# Fitting a minibinder to a rhodanese surface

How does a small protein cover a greasy patch that has charged groups all around it? That is the problem posed by this site on a rhodanese from Sphingobacteriales. Leucine, phenylalanine and methionine lie beside arginine, lysine and glutamate, and a binder has to shield the nonpolar surface from water without leaving the charges stranded.

The target sequence is: MERNSEPITFVIIDVRERIEFQTFNIGGQNIPLGILLKDPEELEDLKNKEVIVICQHGLRSETARRFLLMKGFKNVRNLHGGILALRKLNY

The starting minibinder, which presents two helices joined by a loop, is: MKAFEGLSKKKQKRAESIAMILAILVSTFVSFVSAGKGEDGPDDVALTLRLMAEFTQELREVTQ

A model of the two together, with the target as the first chain:
């Protein structure tokens, strides 16, 4: 019987527009920021999970992080520098 | 919030929610600009400003 290390589970929410997500993404769930701000109830199941919000440069995802924390989400983190920073590391 | 006492309870709750969203949008935007802004990030700024305008317009409509 093989044993794996315990998984660190987190959910990625990409708050970019759908066309940005379709062009390039690192997985997760795409919920454009404007939609997230208007109807966070679709994310209620995530309130007790570790959530990482991402966007292109970090501004939209920091807005989302602050909003979700205000709505009672327990653990929300922002990917600093956004997807752009990740793409720069892949020269 | 006391600022919306003349509205129905449903409109008052919506107006308070929008005010909170606007406060987050503005404070986050100011922090980003003041801290040295994202490189090559004009699309993020433009979208944030558009969302501010959209929620501001919704607040105006709710409080009429």
């Amino acid at each position: 019987m093989e044993r794996n290390s315990e998984p660190i589970t987190f959910v990625i929410i990409d708050v970019r527009e759908r066309i940005e997500f379709q062009t390039f993404n690192i997985g997760g769930q795409n919920i454009p920021l404007g939609i997230l701000l208007k109807d966070p109830e679709e994310l209620e199941d995530l309130k007790n999970k570790e959530v990482i919000v991402i966007c292109q440069h970090g501004l939209r995802s920091e807005t989302a992080r602050r909003f979700l924390l205000m709505k009672g989400f327990k653990n929300v983190r922002n990917l600093h520098g956004g997807i752009l920073a990740l793409r720069k590391l892949n020269y | 919030m006391k600022a919306f006492e003349g509205l129905s309870k449903k409109k008052q709750k919506r107006a308070e929610s929008i005010a909170m969203i606007l406060a987050i949008l503005v404070s986050t935007f100011v922090s980003f600009v003041s801290a040295g802004k994202g490189e090559d990030g004009p699309d993020d700024v433009a979208l944030t400003l558009r969302l501010m305008a959209e929620f501001t317009q919704e607040l105006r409509e709710v409080t009429q």

None of these binders has been made or assayed, so all structures and effects on binding are predictions. Each design makes one replacement in the binder and is compared with the parent sequence, meaning the best design so far.

## The helices on either side of the loop

What happens with aspartate in place of Ser31, in the first helix? The design ranks higher. Serine only grazes the target's Arg66, whereas aspartate forms a salt bridge with it. Giving that positive charge a negative partner is the likely benefit, and Asp31 joins the parent sequence.

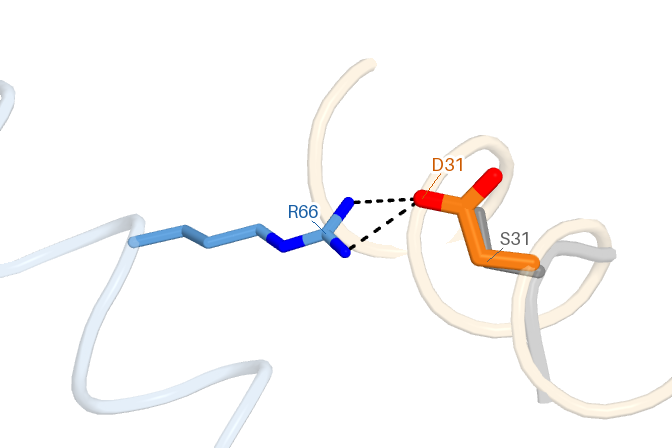
Aspartate in place of Ser31 beside target Arg66, with the old side chain in gray, the new one in orange and the target in blue. Throughout, dashed lines are the polar contacts of just the one model drawn; a bond that most other predictions lack is treated as absent in the text.

And glutamate in place of Leu47, in the second helix? This is predicted to boost binding greatly. Like leucine, glutamate lies against the target's Arg60, but it brings a complementary charge. Elsewhere, binder Asp44 gains a hydrogen bond to the backbone of target Leu59, and binder Glu58 gains a salt bridge to target Lys38.

There are possible costs: the new carboxylate sits near the like charge of target Glu17, and binder Phe32 loses touch with target Glu62. The gains apparently outweigh them, and Glu47 is carried forward with Asp31.

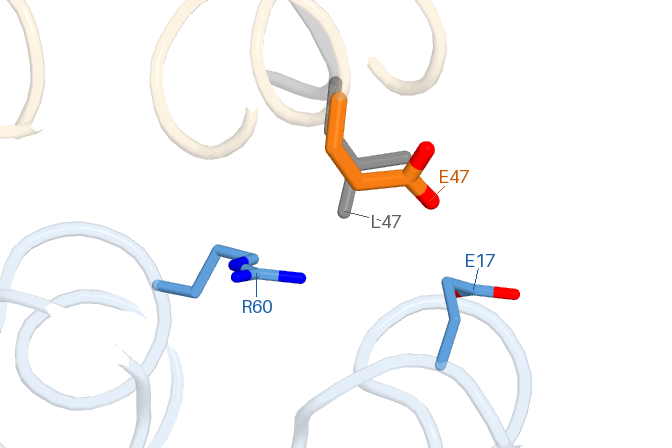
Glutamate in place of Leu47, with target Glu17 and Arg60.

## The binding faces of the helices

How does the first helix fare with alanine in place of Ile24? It gives a lower-ranking design. Isoleucine nestles among the target's Thr63, Arg66, Phe67 and Met70, while alanine reaches only Phe67. Binder Leu25 picks up a contact with target Leu37, and binder Ser27 a hydrogen bond to target Arg66, but these seem not to repay the lost packing. Ile24 stays.

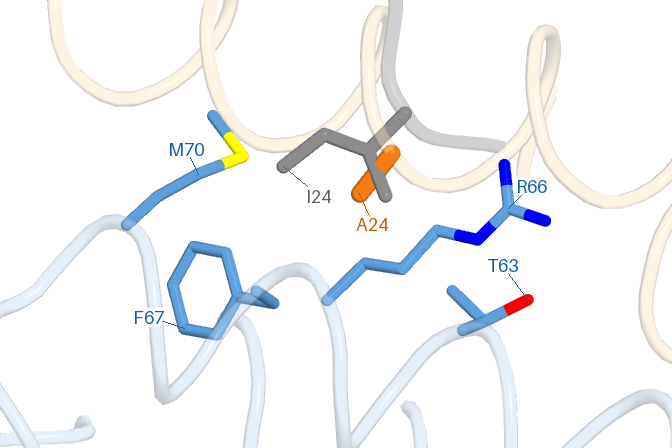
Alanine in place of Ile24, with target Thr63, Arg66, Phe67 and Met70.

What would you expect from proline in place of Phe55, in the second helix? The design ranks far worse and is set aside. Phenylalanine rests on the target's Leu37 and Lys38, and with proline the binder cannot be placed reliably. Proline lacks both the aromatic ring and the backbone NH that a helix uses for hydrogen bonding, so it may harm packing and helix together.

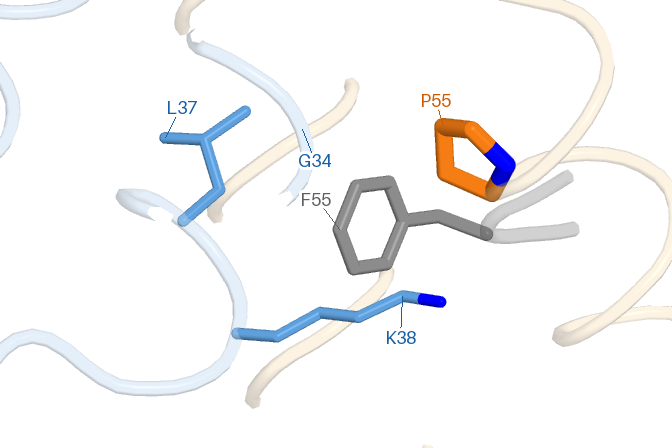
Proline in place of Phe55, with target Gly34, Leu37 and Lys38.

Near the start of that helix, what does glutamine in place of Asp44 do? It is expected to hurt binding badly. Aspartate forms a salt bridge with target Arg60 and accepts a hydrogen bond from the backbone of target Leu59. Glutamine, longer and neutral, touches the target's His57 and Leu59 but makes neither polar interaction. This suggests a site suited to a short carboxylate, and Asp44 is retained.

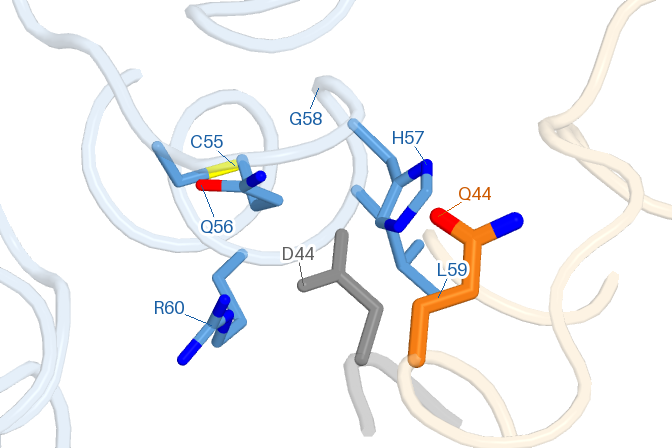
Glutamine in place of Asp44, with the target stretch from Cys55 to Arg60.

Back at position 55, what about tyrosine in place of Phe55? This design ranks lower, so phenylalanine remains. Tyrosine still meets target Leu37 but no longer lies against target Lys38, which also loses its salt bridge with binder Glu58. Farther off, binder Thr28 loses contact with target Thr63. The added hydroxyl may shift the ring enough to alter how the binder sits.

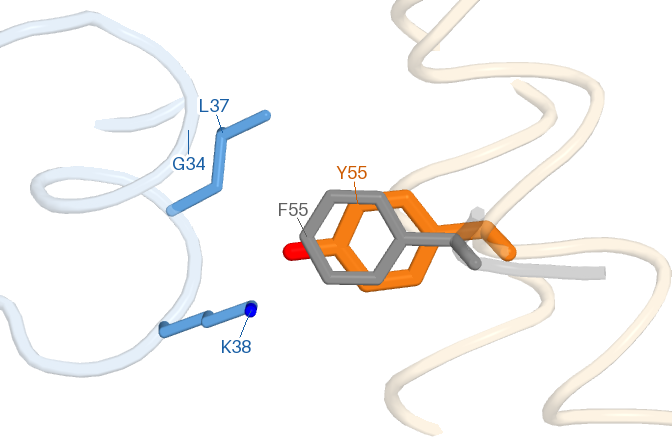
Tyrosine in place of Phe55, with target Gly34, Leu37 and Lys38.

What does the first helix make of tryptophan in place of Ile24? Predicted binding diminishes sharply. No trustworthy arrangement of the complex emerges, so we can only infer that the large indole does not fit where isoleucine meets the target's Thr63, Arg66, Phe67 and Met70. The parent sequence keeps isoleucine, which outranks both a smaller and a larger side chain.

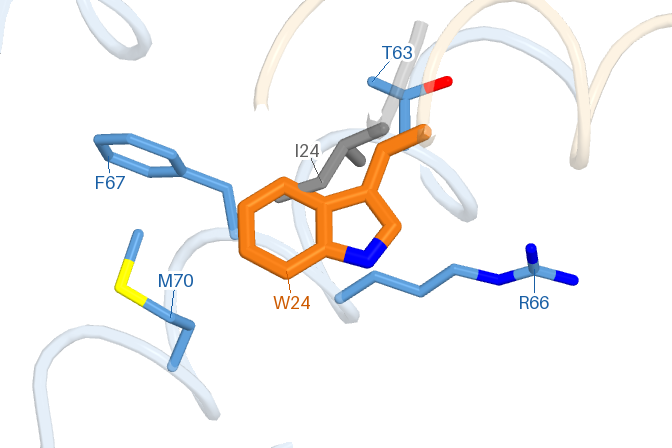
Tryptophan in place of Ile24, with target Thr63, Arg66, Phe67 and Met70.

One turn along, how does aspartate in place of Thr28 compare? It ranks far lower and is dropped. Threonine lies against the target's Glu62, Thr63 and Arg66 and hydrogen-bonds to the arginine. With aspartate, the binder's position is too uncertain to read contacts from. Perhaps a carboxylate is costly to strip of water so close to target Glu62, even with an arginine at hand.

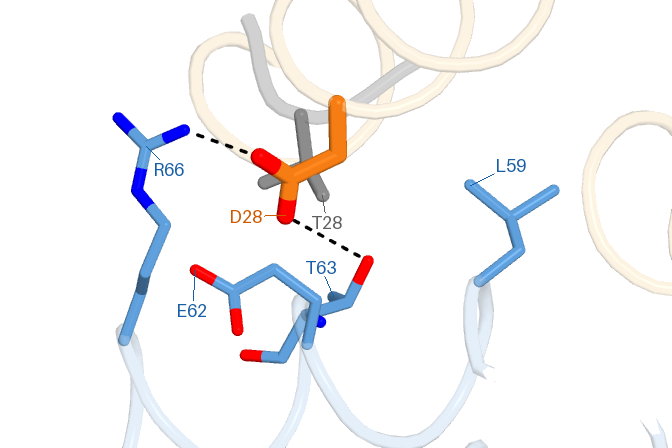
Aspartate in place of Thr28, with target Leu59, Glu62, Thr63 and Arg66.

## The end of the first helix and the loop

What follows from leucine in place of Phe32, late in the first helix? The design ranks far worse than the parent sequence, which stands. The phenyl ring covers target Leu59, and the leucine design yields no dependable model of the complex. Being hydrophobic is evidently not enough here, and the ring's shape or reach may matter.

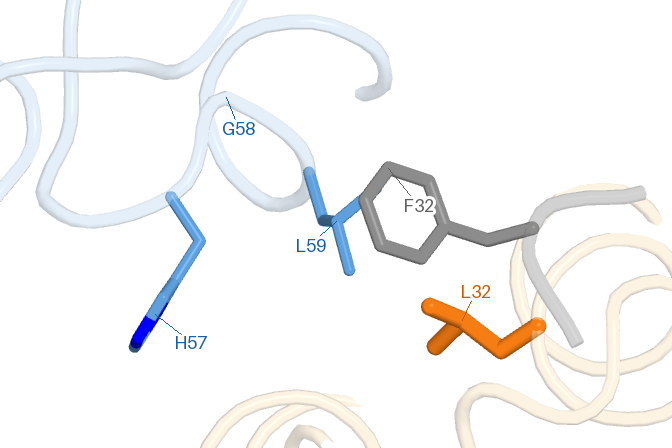
Leucine in place of Phe32, with target His57, Gly58 and Leu59.

Out in the loop, what is the effect of threonine in place of Glu39? The ranking is essentially unchanged. Neither side chain keeps up a contact with the target, which probably explains the indifference, although binder Phe32 does gain a contact with target Glu62. The parent sequence keeps Glu39.

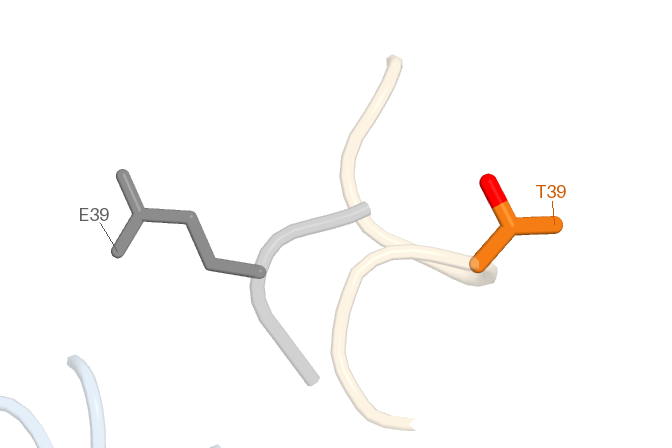
Threonine in place of Glu39, with the old binder overlaid on the new pose and no target residue near enough to draw.

How about asparagine in place of Phe29, in the first helix? This is predicted to diminish binding greatly, and it is not kept. Both residues merely brush target Leu59, so their direct contacts do not explain the result. The distant salt bridge between binder Glu58 and target Lys38 disappears, which could mean that the ring helps hold the binder's helices in position.

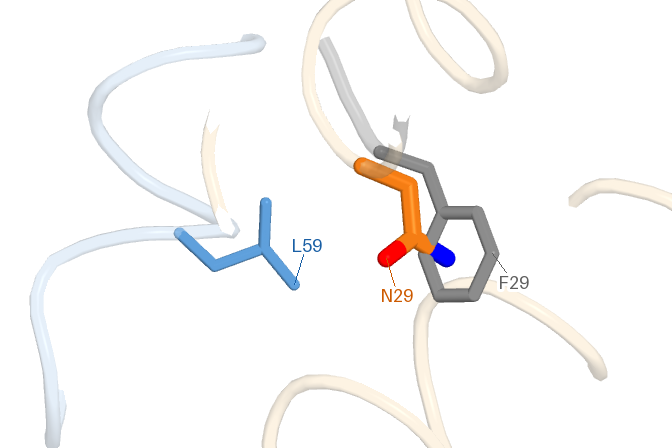
Asparagine in place of Phe29, with target Leu59.

And the same side chain a turn later, asparagine in place of Phe32? The design ranks worse, and Phe32 stays. Asparagine still contacts target Leu59, and binder Asp31 gains packing against target Arg66. A small polar amide is presumably a poorer cover for leucine than a phenyl ring, though the contacts do not tell us why this replacement costs less than the leucine one.

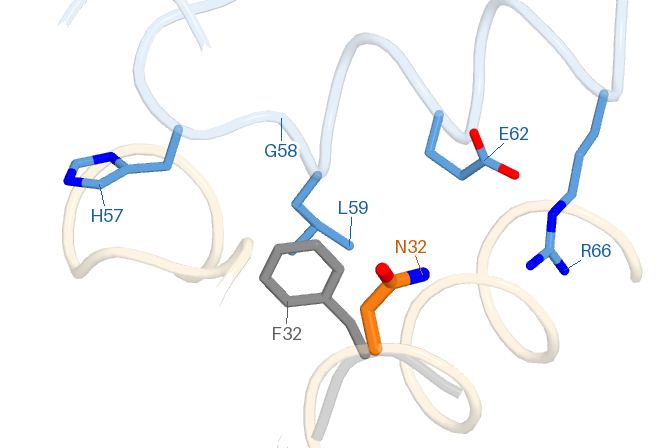
Asparagine in place of Phe32, with target His57, Gly58, Leu59, Glu62 and Arg66.

What comes of alanine in place of Gly41, in the loop? It is expected to help binding. Glycine scarcely reaches the target's His57, whereas alanine's methyl group settles against it. Alanine also restricts the backbone more than glycine does, which may steady the loop. Ala41 enters the parent sequence alongside Asp31 and Glu47.

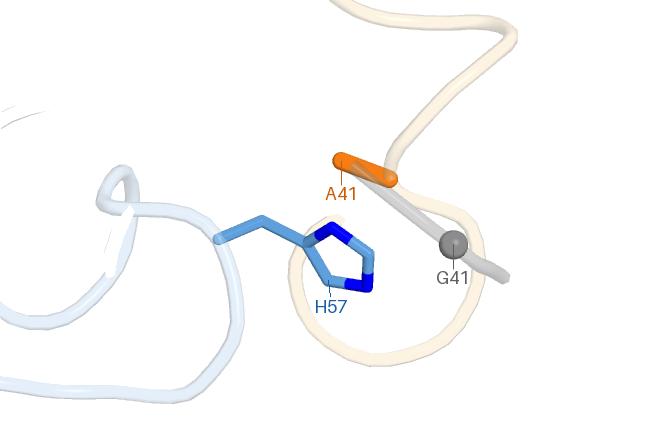
Alanine in place of Gly41, with target His57.

On this new parent sequence, where does glutamine in place of Phe32 rank? Far lower, so it goes no further. The complex cannot be modelled with confidence, leaving nothing to compare with the ring's contact on target Leu59. Leucine, asparagine and glutamine all fall short here, which points to a preference for the broad aromatic face.

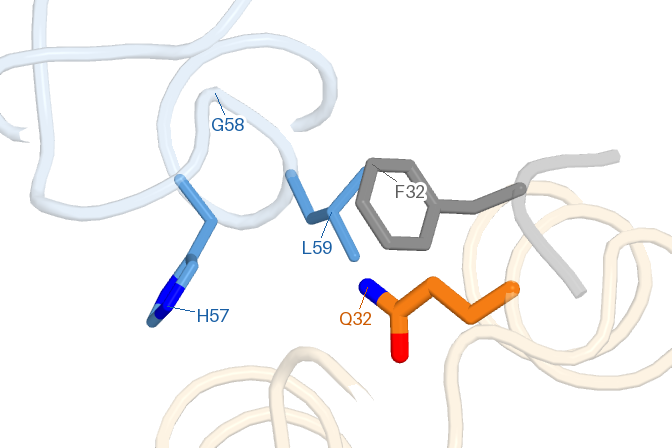
Glutamine in place of Phe32, with target His57, Gly58 and Leu59.

## The middle of each helix

How does the second helix respond to glutamine in place of Leu51? Predicted binding diminishes. Leucine sits against the target's Leu33 and Gly34, where the glycine's lack of a side chain allows a close approach. Glutamine hardly meets either, and binder Glu54 loses its salt bridge with target Lys38. This patch seems to prefer a nonpolar partner, and Leu51 is retained.

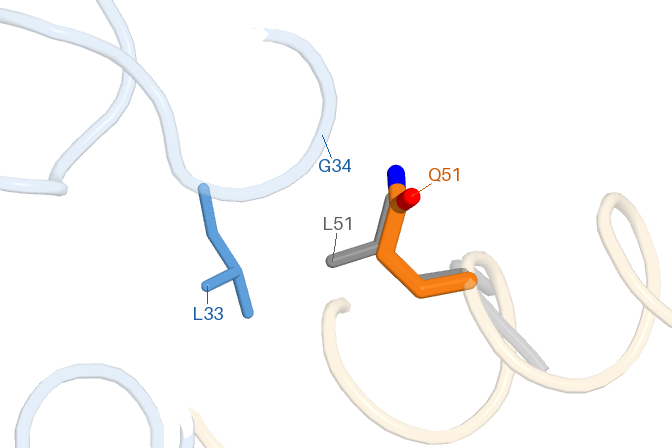
Glutamine in place of Leu51, with target Leu33 and Gly34.

In the first helix, what do we get with isoleucine in place of Thr28? A design that ranks far worse and is discarded. Isoleucine keeps threonine's contacts with the target's Glu62, Thr63 and Arg66 and even adds target Leu59, but the hydrogen bond to the arginine is gone. Touching more of the target apparently cannot make up for the missing hydroxyl, and the extra bulk may crowd the site.

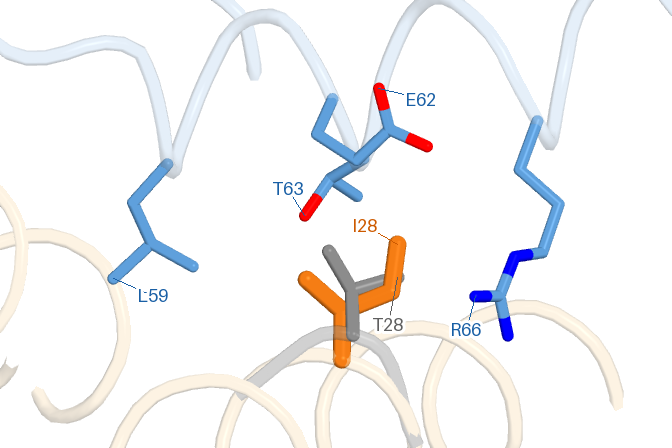
Isoleucine in place of Thr28, with target Leu59, Glu62, Thr63 and Arg66.

What, then, of serine in place of Thr28? It ranks about level with the parent sequence, which keeps threonine. Serine contacts the target's Thr63 and Arg66 and directs its hydrogen bond to Thr63, while binder Ser27 now bonds to the arginine. Taken with aspartate and isoleucine, this suggests that the position suits a small, neutral side chain bearing a hydroxyl.

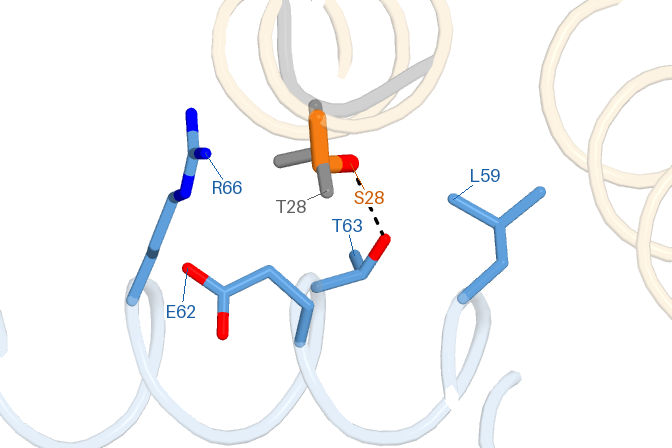
Serine in place of Thr28, with target Leu59, Glu62, Thr63 and Arg66.

## The loop beside the target's histidine

How does the loop take asparagine in place of Ala41? The replacement is expected to hurt binding severely, and alanine stays. Asparagine maintains contact with target His57 and adds a hydrogen bond to it, and binder Phe32 gains contacts with the target's Gly58 and Glu62. However, binder Asp44 loses both its packing against that histidine and its hydrogen bond to the backbone of target Arg60. The larger side chain plausibly gains its own bond by unseating a more valuable neighbour.

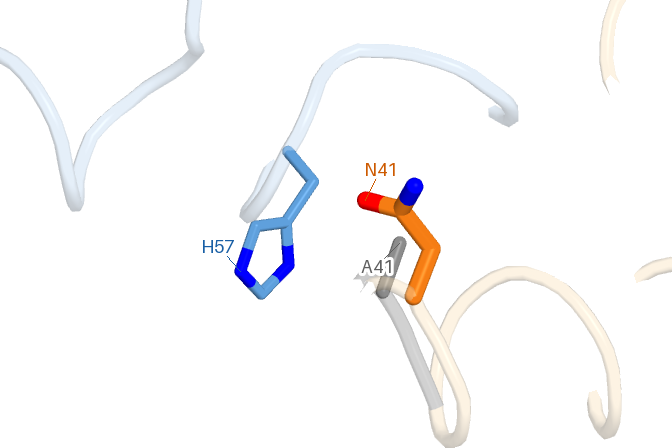
Asparagine in place of Ala41, with target His57.

## The whole interface

The best design has aspartate in place of Ser31, alanine in place of Gly41 and glutamate in place of Leu47. It ranks far higher than the starting binder, and its interface is predicted with confidence.

Its sequence is: MKAFEGLSKKKQKRAESIAMILAILVSTFVDFVSAGKGEDAPDDVAETLRLMAEFTQELREVTQ

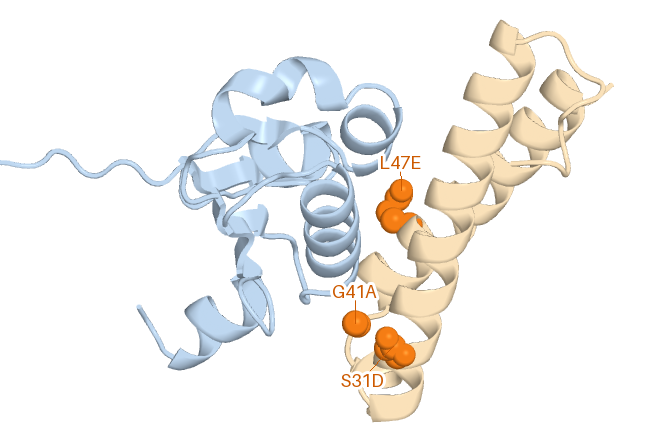
The whole final complex, with the target in pale blue, the binder in pale orange and the side chains that differ from the start as orange spheres.

So what does this target want from a binder? The predictions favor well-fitted nonpolar side chains over its greasy surface. Binder Met20, Ile21 and Ile24 cover the region around target Phe67 and Met70, and binder Phe32 covers target Leu59. From the second helix, Leu51 meets the target's Leu33 and Gly34, and Phe55 meets its Leu37 and Lys38. Phenylalanine is also favored at binder position 29, despite little direct contact.

Around that packing, the predictions favor acids facing the target's positive charges: binder Asp31 at target Arg66, binder Asp44 and Glu47 at target Arg60, and binder Glu54 and Glu58 at target Lys38. Asp44 looks especially important, since it also hydrogen-bonds to the target backbone from His57 to Arg60. Binder position 28 does best with threonine or serine, and position 41 with alanine.

The predictions argue against putting a much smaller or larger residue at binder position 24, giving up the phenylalanines at 29, 32 or 55, placing proline in the second helix, or swapping Asp44 or Leu51 for glutamine. They also disfavor aspartate or isoleucine at position 28 and asparagine at position 41, where a new contact appears to be worth less than the ones it displaces.